The target is a GRAM domain-containing protein from the archaeal class Thermoplasmata, and the sequence used here may be a single domain of it.

Target sequence: MIELEKGERVMLEKSANLRGAHRKVPGTLTITNRKLHFIPFLSHRSVTVCMEDIAGVEFVNGLIKKMKVTTEDREYVFSIREAAHVVSLVKALIGSPQDL

Starting binder, a 94-residue miniprotein: MITKNYEDYTMEFEKKDGVYILKGERNGTKDYFELIMDEDDPDDVDLFPYGKFKITDEAIEALKKMLNELVKEKKITEEIKESLFKFFLDVFFN

Backbone model:
Amino acid sequence: MIELEKGERVMLEKSANLRGAHRKVPGTLTITNRKLHFIPFLSHRSVTVCMEDIAGVEFVNGLIKKMKVTTEDREYVFSIREAAHVVSLVKALIGSPQDL
Amino acid sequence: MITKNYEDYTMEFEKKDGVYILKGERNGTKDYFELIMDEDDPDDVDLFPYGKFKITDEAIEALKKMLNELVKEKKITEEIKESLFKFFLDVFFN
Repeated sequence: MIELEKGERVMLEKSANLRGAHRKVPGTLTITNRKLHFIPFLSHRSVTVCMEDIAGVEFVNGLIKKMKVTTEDREYVFSIREAAHVVSLVKALIGSPQDL
Repeated sequence: MITKNYEDYTMEFEKKDGVYILKGERNGTKDYFELIMDEDDPDDVDLFPYGKFKITDEAIEALKKMLNELVKEKKITEEIKESLFKFFLDVFFN
């Protein structure tokens, strides 16, 4: 369960797979007006990416649709249903457009 | 599309546009999972759980039986079966 701050709203919650070192980690991605929060399906450590830390968001078109989120330190690649829509939502929340 | 029943599970398989899609639903519920794999990259497997789906011994056995039948029917290779099953088990044990 995600903890929300004052004024924070959940915009979307969807099943997703986060790219890991050896395999993907399935879980739930929650997008709020403040952050991306990923909770693994089976008790892995959660991942939080604050909107202000996002340098870029892009749709990766292919056989399996993905959202790539780039921060200063690393990139996060999520496999997620309707990835193009999810990318559009995140761009709106961080004040799109962002071209990297 | 191939549909098989294994006790409490209905398992479905299809290959669409180079992607293997394997679904397993617990009968009488809306609890199911999807395993999705690019045929050209068997190490790139996704698991999407829906409803109150949990990986149980019963789900593991249903998946194993389905995968074995798909190999016997030559719908997937032994390599593809091993990649899908190993991923499912890795999620269960982690």

The site on the target combines strand residues, including Ser15, Asn17, Lys24, Pro26 and Ser79, with loops carrying hydrophobic Phe41, Leu63 and Ile64 and positively charged Arg23 and Arg81. The binder meets it mainly through its fifth strand, with further contacts from its third and fourth strands and second helix. All structures and changes in binding described here come from computation, not from measurement. Every mutation is made in the binder, starting from the running best.

## Trial 1: positions 19 and 87

This trial changes valine 19 to alanine and phenylalanine 87 to tyrosine. The valine, in the third strand, rests against target Leu63, and the phenylalanine, in the second helix, against target Arg23. The predicted effect is neutral, and neither mutation is kept. Ala19 has no consistent contact, while Tyr87 retains Arg23 and adds a hydrogen bond to the backbone of target Lys24. A small loss and a small gain may cancel.

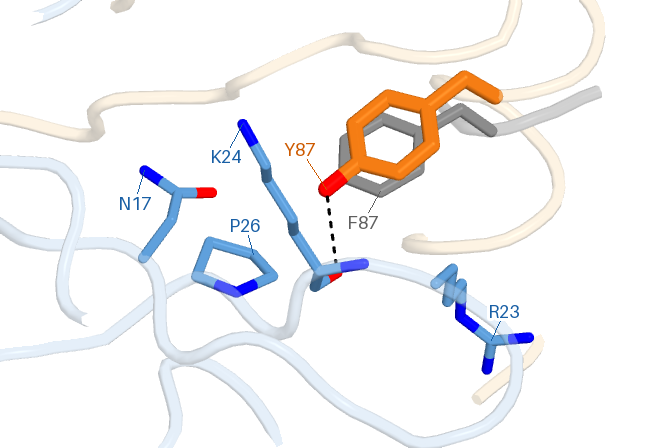
Phenylalanine 87 (gray) to tyrosine (orange), with target Asn17, Arg23, Lys24 and Pro26 in blue. Here and below, any dashes link polar atoms that lie close in one sampled model; the discussion ignores those that don't recur across predictions.

## Trial 2: position 77

Threonine 77 to serine alters a loop residue that makes no lasting contact with the target. The modelled interface is essentially unchanged, so the starting design remains the running best. Serine makes no contact either, which suggests that the missing methyl group matters little.

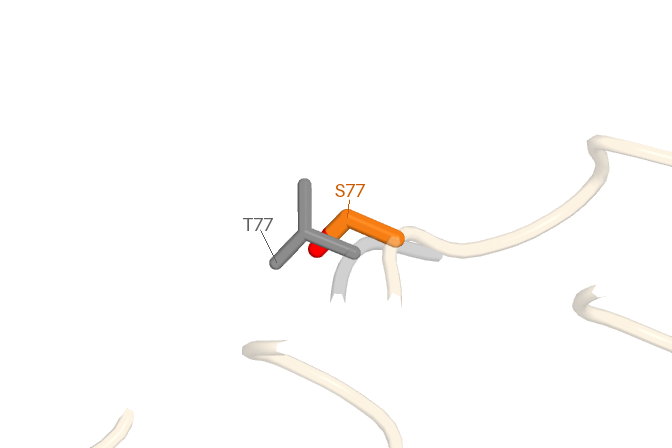
Threonine 77 to serine, with no target residue near enough to draw.

## Trial 3: position 46

The mutation is aspartate 46 to tyrosine, in the fifth strand. The aspartate lies against target Asn17 and Lys24, forming a salt bridge with the lysine and a hydrogen bond to target Ser79. The result is a large predicted gain, and this becomes the running best.

Tyr46 gives up those polar bonds but packs against target Asn17, Lys24, Ile64 and Ser79. Its broad ring probably covers this mixed polar and nonpolar patch better than a short carboxylate can. Nearby, binder Ile36 shifts from target Ile64 to Arg81, binder Tyr50 meets target Ser15, and binder Asp44 loses its salt bridge to target Lys66.

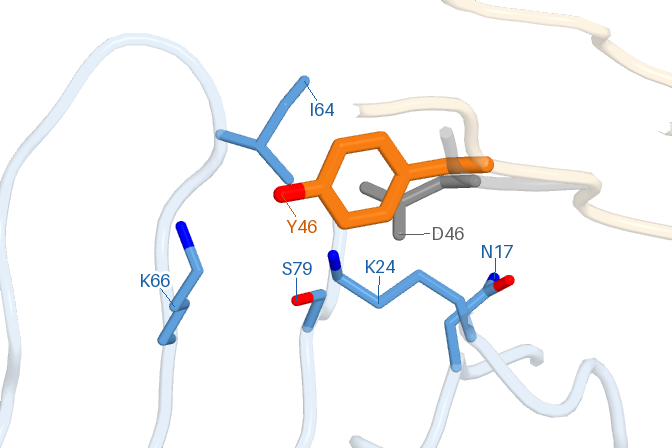
Aspartate 46 to tyrosine, with target Asn17, Lys24, Ile64, Lys66 and Ser79.

## Trial 4: position 34

Glutamate 34 to alanine shortens a fourth-strand residue that forms a salt bridge with target Arg81. The modelled interface deteriorates sharply, and the glutamate stays. Alanine does not reach the target, and binder Ile36 and Phe48 also lose contact with Arg81. The charge pair may hold the flexible arginine where these neighbours can pack against it.

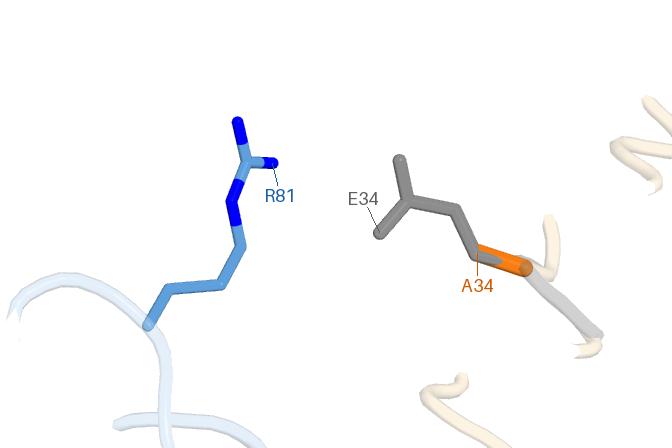
Glutamate 34 to alanine, with target Arg81.

## Trial 5: positions 47 and 91

Leucine 47 to valine is paired with valine 91 to isoleucine. Both original residues touch target Pro26 and Phe41, from the fifth strand and second helix respectively. The calculation strongly disfavors the pair, which is dropped.

Val47 keeps the backbone hydrogen bond to target Asn17 but loses its side-chain packing, and Ile91 retains only Pro26. Binder Phe53 and Ile55 also leave target Phe41, although binder Phe92 gains it. Poorer coverage of that ring is a likely cause, but the mutations' separate shares are unknown.

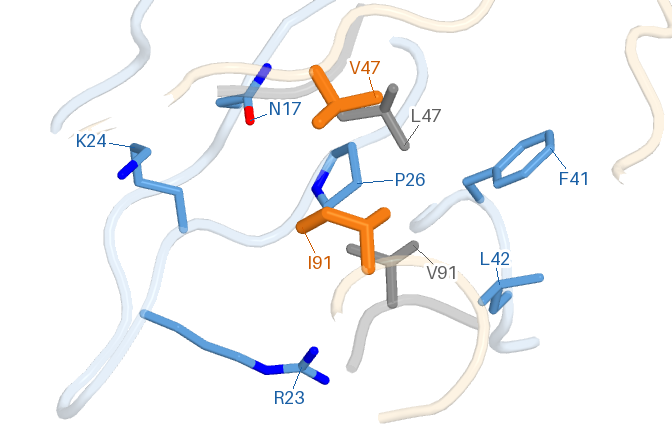
Leucine 47 to valine and valine 91 to isoleucine, with target residues including Asn17, Pro26 and Phe41.

## Trial 6: positions 34 and 49

Here the mutations are glutamate 34 to phenylalanine and proline 49 to isoleucine. The glutamate pairs with target Arg81, while the fifth-strand proline touches target Phe41 and makes a backbone hydrogen bond to target Ser15. The predicted effect is negative, and neither is retained. Ile49 preserves the proline's contacts, but Phe34 finds no stable partner and the packing around Arg81 disappears again. As in trial 4, the lost salt bridge is the likely explanation.

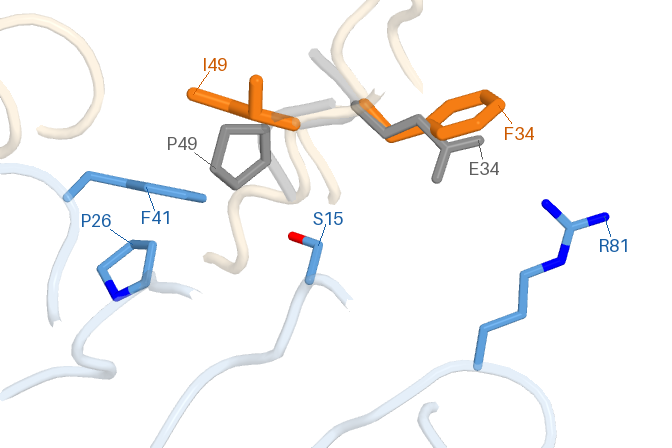
Glutamate 34 to phenylalanine and proline 49 to isoleucine, with target Ser15, Pro26, Phe41 and Arg81.

## Trial 7: positions 17 and 94

Two loop residues change, aspartate 17 to glutamate and asparagine 94 to leucine. The first grazes target Leu63, and the second, at the binder's C terminus, brushes target Arg23, Leu42 and His44. A predicted loss leaves the running best as it is. Glu17 still grazes Leu63, while Leu94 keeps only a faint contact with Leu42. Such marginal contacts do not explain the result.

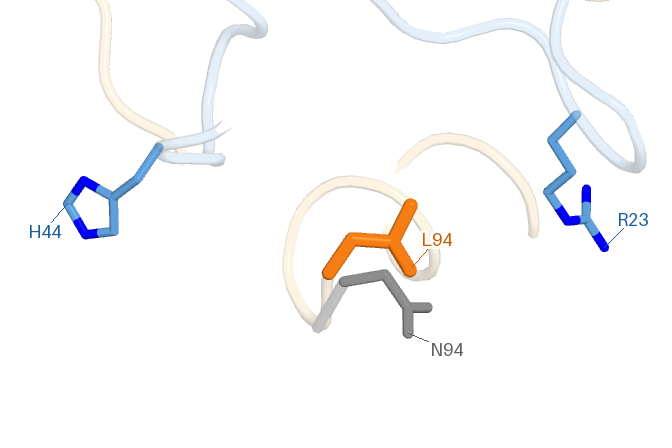
Asparagine 94 to leucine, with target Arg23 and His44.

## Trial 8: positions 48 and 90

This trial combines phenylalanine 48 to histidine with aspartate 90 to glycine. The fifth-strand phenylalanine sits against target Ser15, Ala16, Ser79 and Arg81, whereas the helical aspartate only skims target Arg23. The predicted loss is large, and both are discarded. The binder can no longer be placed reliably on the target, so no new contacts can be described. A smaller, more polar ring could weaken central packing, and glycine could loosen the helix.

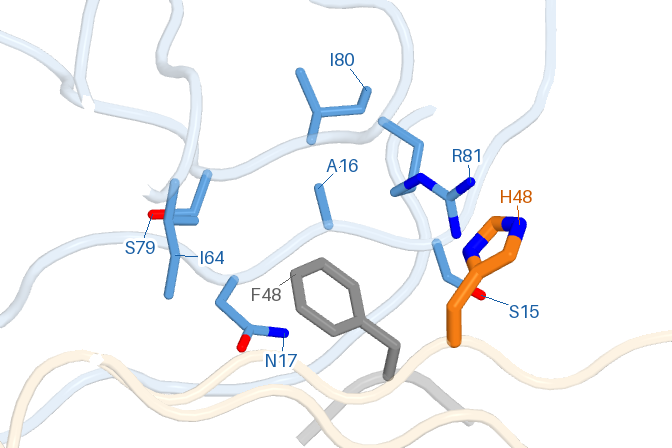
Phenylalanine 48 to histidine, with target residues including Ser15, Ala16, Ser79 and Arg81.

## Trial 9: positions 47 and 94

Leucine 47 to phenylalanine comes with asparagine 94 to leucine. Binder Leu47 lies against target Pro26 and Phe41, and binder Asn94 lightly touches target Arg23, Leu42 and His44. The modelled interface deteriorates, so the running best stands.

Phe47 keeps the leucine's contacts, and Leu94 just reaches Arg23. Binder Phe92 gains target Phe41 and Leu42, but binder Phe53 and Ile55 lose Phe41, and binder Phe87 loses Arg23. The larger ring may crowd its neighbours, though Leu94 also appears in the disfavored trial 7 and could contribute.

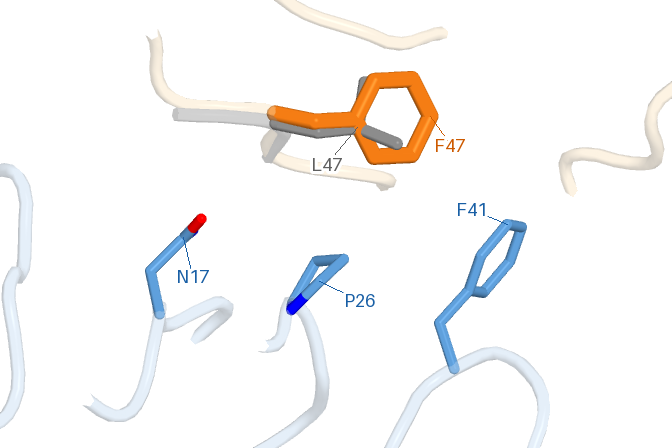
Leucine 47 to phenylalanine, with target Asn17, Pro26 and Phe41.

## Trial 10: position 94

Asparagine 94 to histidine changes only the terminal residue, with its faint contacts to target Arg23, Leu42 and His44. The calculation shows no clear preference, and asparagine stays. His94 packs against Arg23 and makes a backbone hydrogen bond to target His44. Contacts at a chain end may be too mobile to add much.

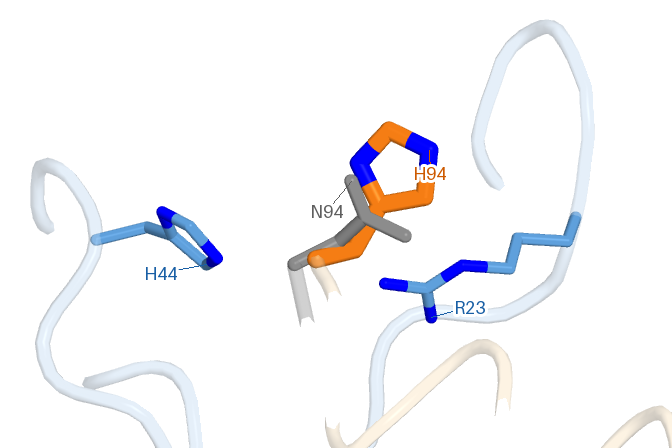
Asparagine 94 to histidine, with target Arg23 and His44.

## Trial 11: positions 46 and 92

The mutations are tyrosine 46 to isoleucine and phenylalanine 92 to tyrosine. Binder Tyr46 covers target Asn17, Lys24, Ile64 and Ser79, while Phe92, in the second helix, grazes target Leu42. The pair is disfavored by the calculation and set aside.

Tyr92 still only grazes Leu42, and Ile46 no longer reaches Ile64. Other losses include binder Pro49's backbone bond to target Ser15, although binder Asp44 regains target Lys66. This fits a preference for the longer aromatic side chain at position 46, without isolating it.

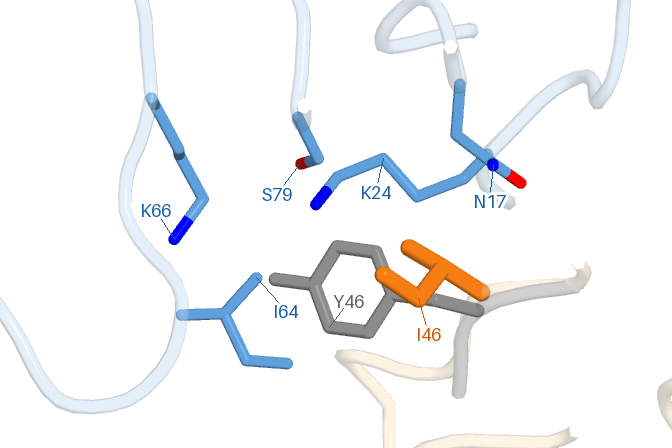
Tyrosine 46 to isoleucine, with target Asn17, Lys24, Ile64, Lys66 and Ser79.

## Trial 12: position 45

Valine 45 to tryptophan enlarges a fifth-strand residue in slight contact with target Lys24. The predicted effect is strongly negative, and valine is retained. Trp45 makes a backbone hydrogen bond to Lys24, while binder Phe87 loses target Arg23. These changes hardly account for so large an effect, and the bulky ring may instead disturb the binder's own packing.

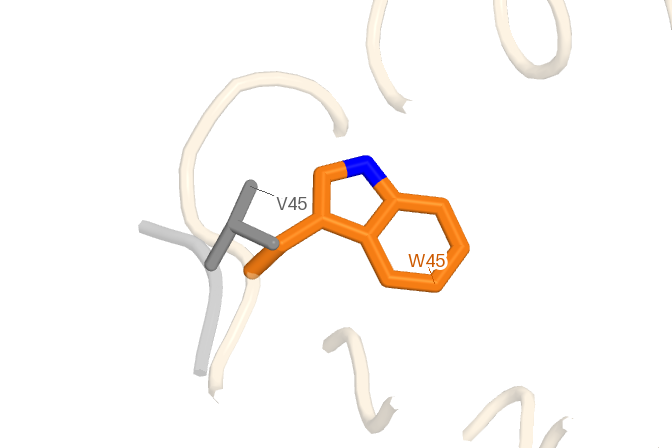
Valine 45 to tryptophan, with no target residue close enough to be shown.

## Trial 13: position 7

Glutamate 7 to aspartate shortens a loop residue with no regular target contact. Predicted binding stays about level, and the mutation is not carried forward. Asp7 keeps the charge and likewise stays off the target, which probably explains the indifference.

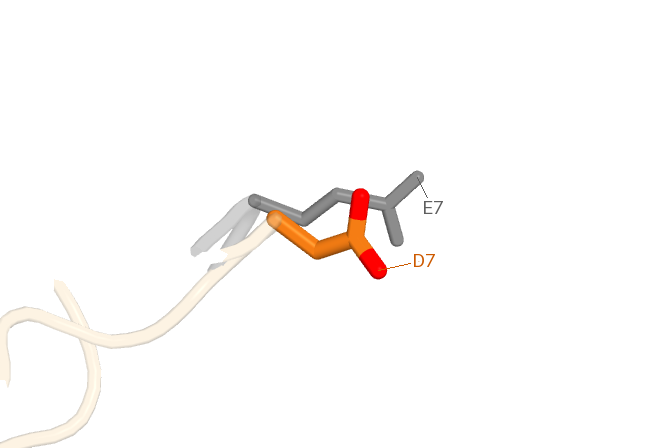
Glutamate 7 to aspartate, with no target residue within drawing range.

## Trial 14: positions 5 and 44

Asparagine 5 to glutamate accompanies aspartate 44 to histidine. The first-strand asparagine has no persistent target contact, while the fifth-strand aspartate forms a salt bridge with target Lys24. The outcome is a predicted loss, and both are rejected. Glu5 remains out of contact, and His44 only brushes Lys24. The broken charge pair is the more plausible cause, though neither mutation is tested alone.

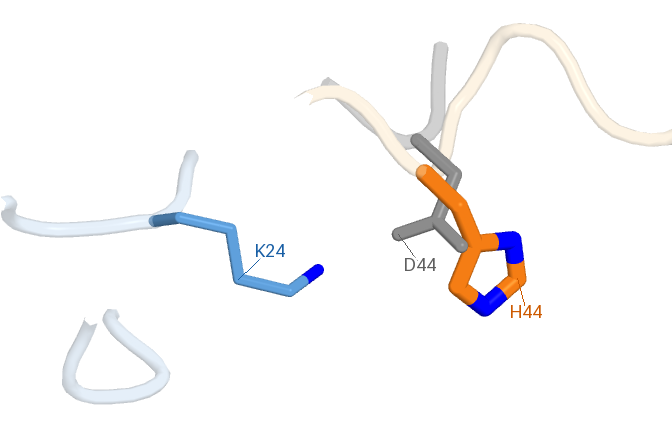
Aspartate 44 to histidine, with target Lys24.

## Trial 15: positions 19 and 49

This trial joins valine 19 to alanine with proline 49 to threonine. The valine touches target Leu63, and the proline contacts target Phe41 and bonds through its backbone to target Ser15. The modelled interface improves greatly, and both mutations enter the running best.

The new residues keep those same contacts, and the differences lie around them. Binder Phe48 gains target Ile64 and Ile80 while leaving Ala16, binder Ile36 returns from target Arg81 to Ile64, and binder Tyr50 loses target Ser15. Threonine suits a strand better than proline and may let the fifth strand settle more closely. Ala19 brings no evident gain in trial 1, but its partner and background differ there, so the credit belongs to the pair.

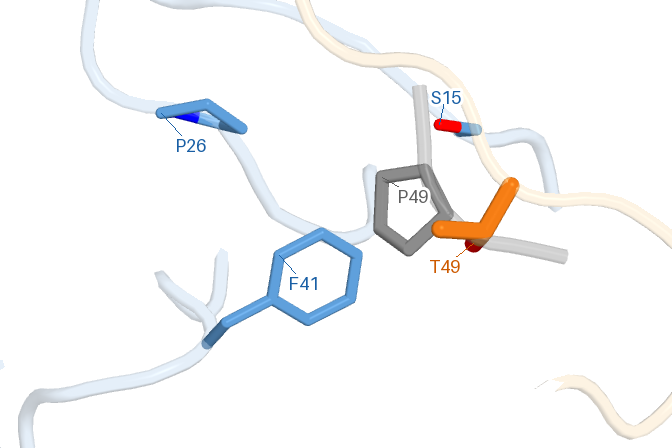
Proline 49 to threonine, with target Ser15, Pro26 and Phe41.

## Trial 16: positions 48 and 90

Phenylalanine 48 to leucine is combined with aspartate 90 to tyrosine. The phenylalanine now rests on target Ser15, Ile64, Ser79 and Ile80, and the aspartate skims target Arg23 and Leu42. The calculation heavily disfavors the change, and it is not kept.

Leu48 touches target Ser15, Ala16 and Arg81 but loses Ile64, Ser79 and Ile80. Tyr90 packs against Arg23, binder Tyr46 reaches target Leu63, and binder Thr49 gains a backbone bond to Arg81. These additions apparently cannot replace the phenyl ring, although Tyr90 may carry its own cost.

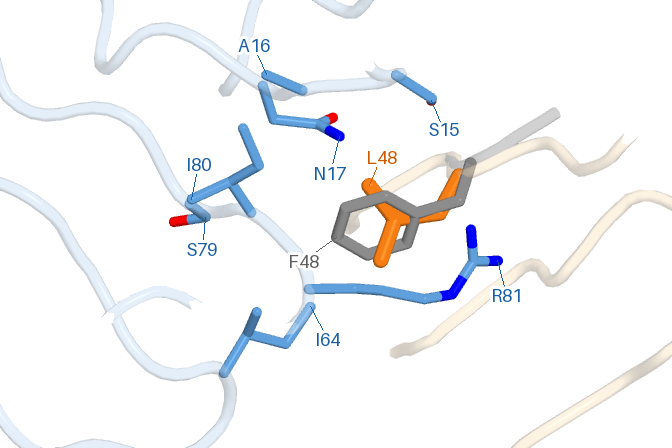
Phenylalanine 48 to leucine, with target residues including Ser15, Ala16, Ile64, Ser79, Ile80 and Arg81.

## The resulting design

The overall best is the design from trial 15, carrying valine 19 to alanine, aspartate 46 to tyrosine and proline 49 to threonine. Its predicted binding is far better than the starting design's, and its interface is modelled with confidence.

Final sequence: MITKNYEDYTMEFEKKDGAYILKGERNGTKDYFELIMDEDDPDDVYLFTYGKFKITDEAIEALKKMLNELVKEKKITEEIKESLFKFFLDVFFN

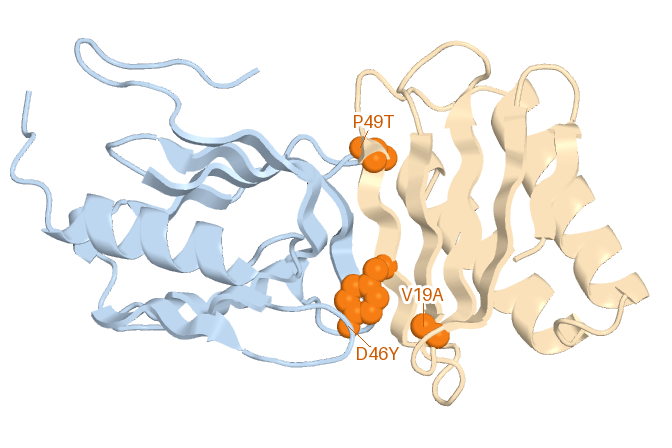
The final complex, with the target pale blue, the binder pale orange and side chains that differ from the start as orange spheres.

## What this target wants from a binder

The predictions favor a binder strand that makes backbone hydrogen bonds to target Asn17 and Ser15 from positions 47 and 49. Along it, they favor tyrosine at 46 to span target Asn17, Lys24, Ile64 and Ser79. Paired mutations suggest leucine at 47 against target Pro26 and Phe41, phenylalanine at 48 reaching target Ile64 and Ile80, and threonine at 49 together with alanine at 19. Hydrophobic binder residues Ile36, Phe87, Val91 and Phe92 complete the modelled packing.

On the flanks, the calculation favors acidic side chains, clearly at 34 opposite target Arg81 and probably at 44 opposite target Lys24. It argues against removing those charges or placing tryptophan at 45 and, less certainly, against resizing Leu47, replacing Phe48 and Asp90 together, or ending the chain with leucine. Conservative changes to loops away from the target bring no predicted benefit.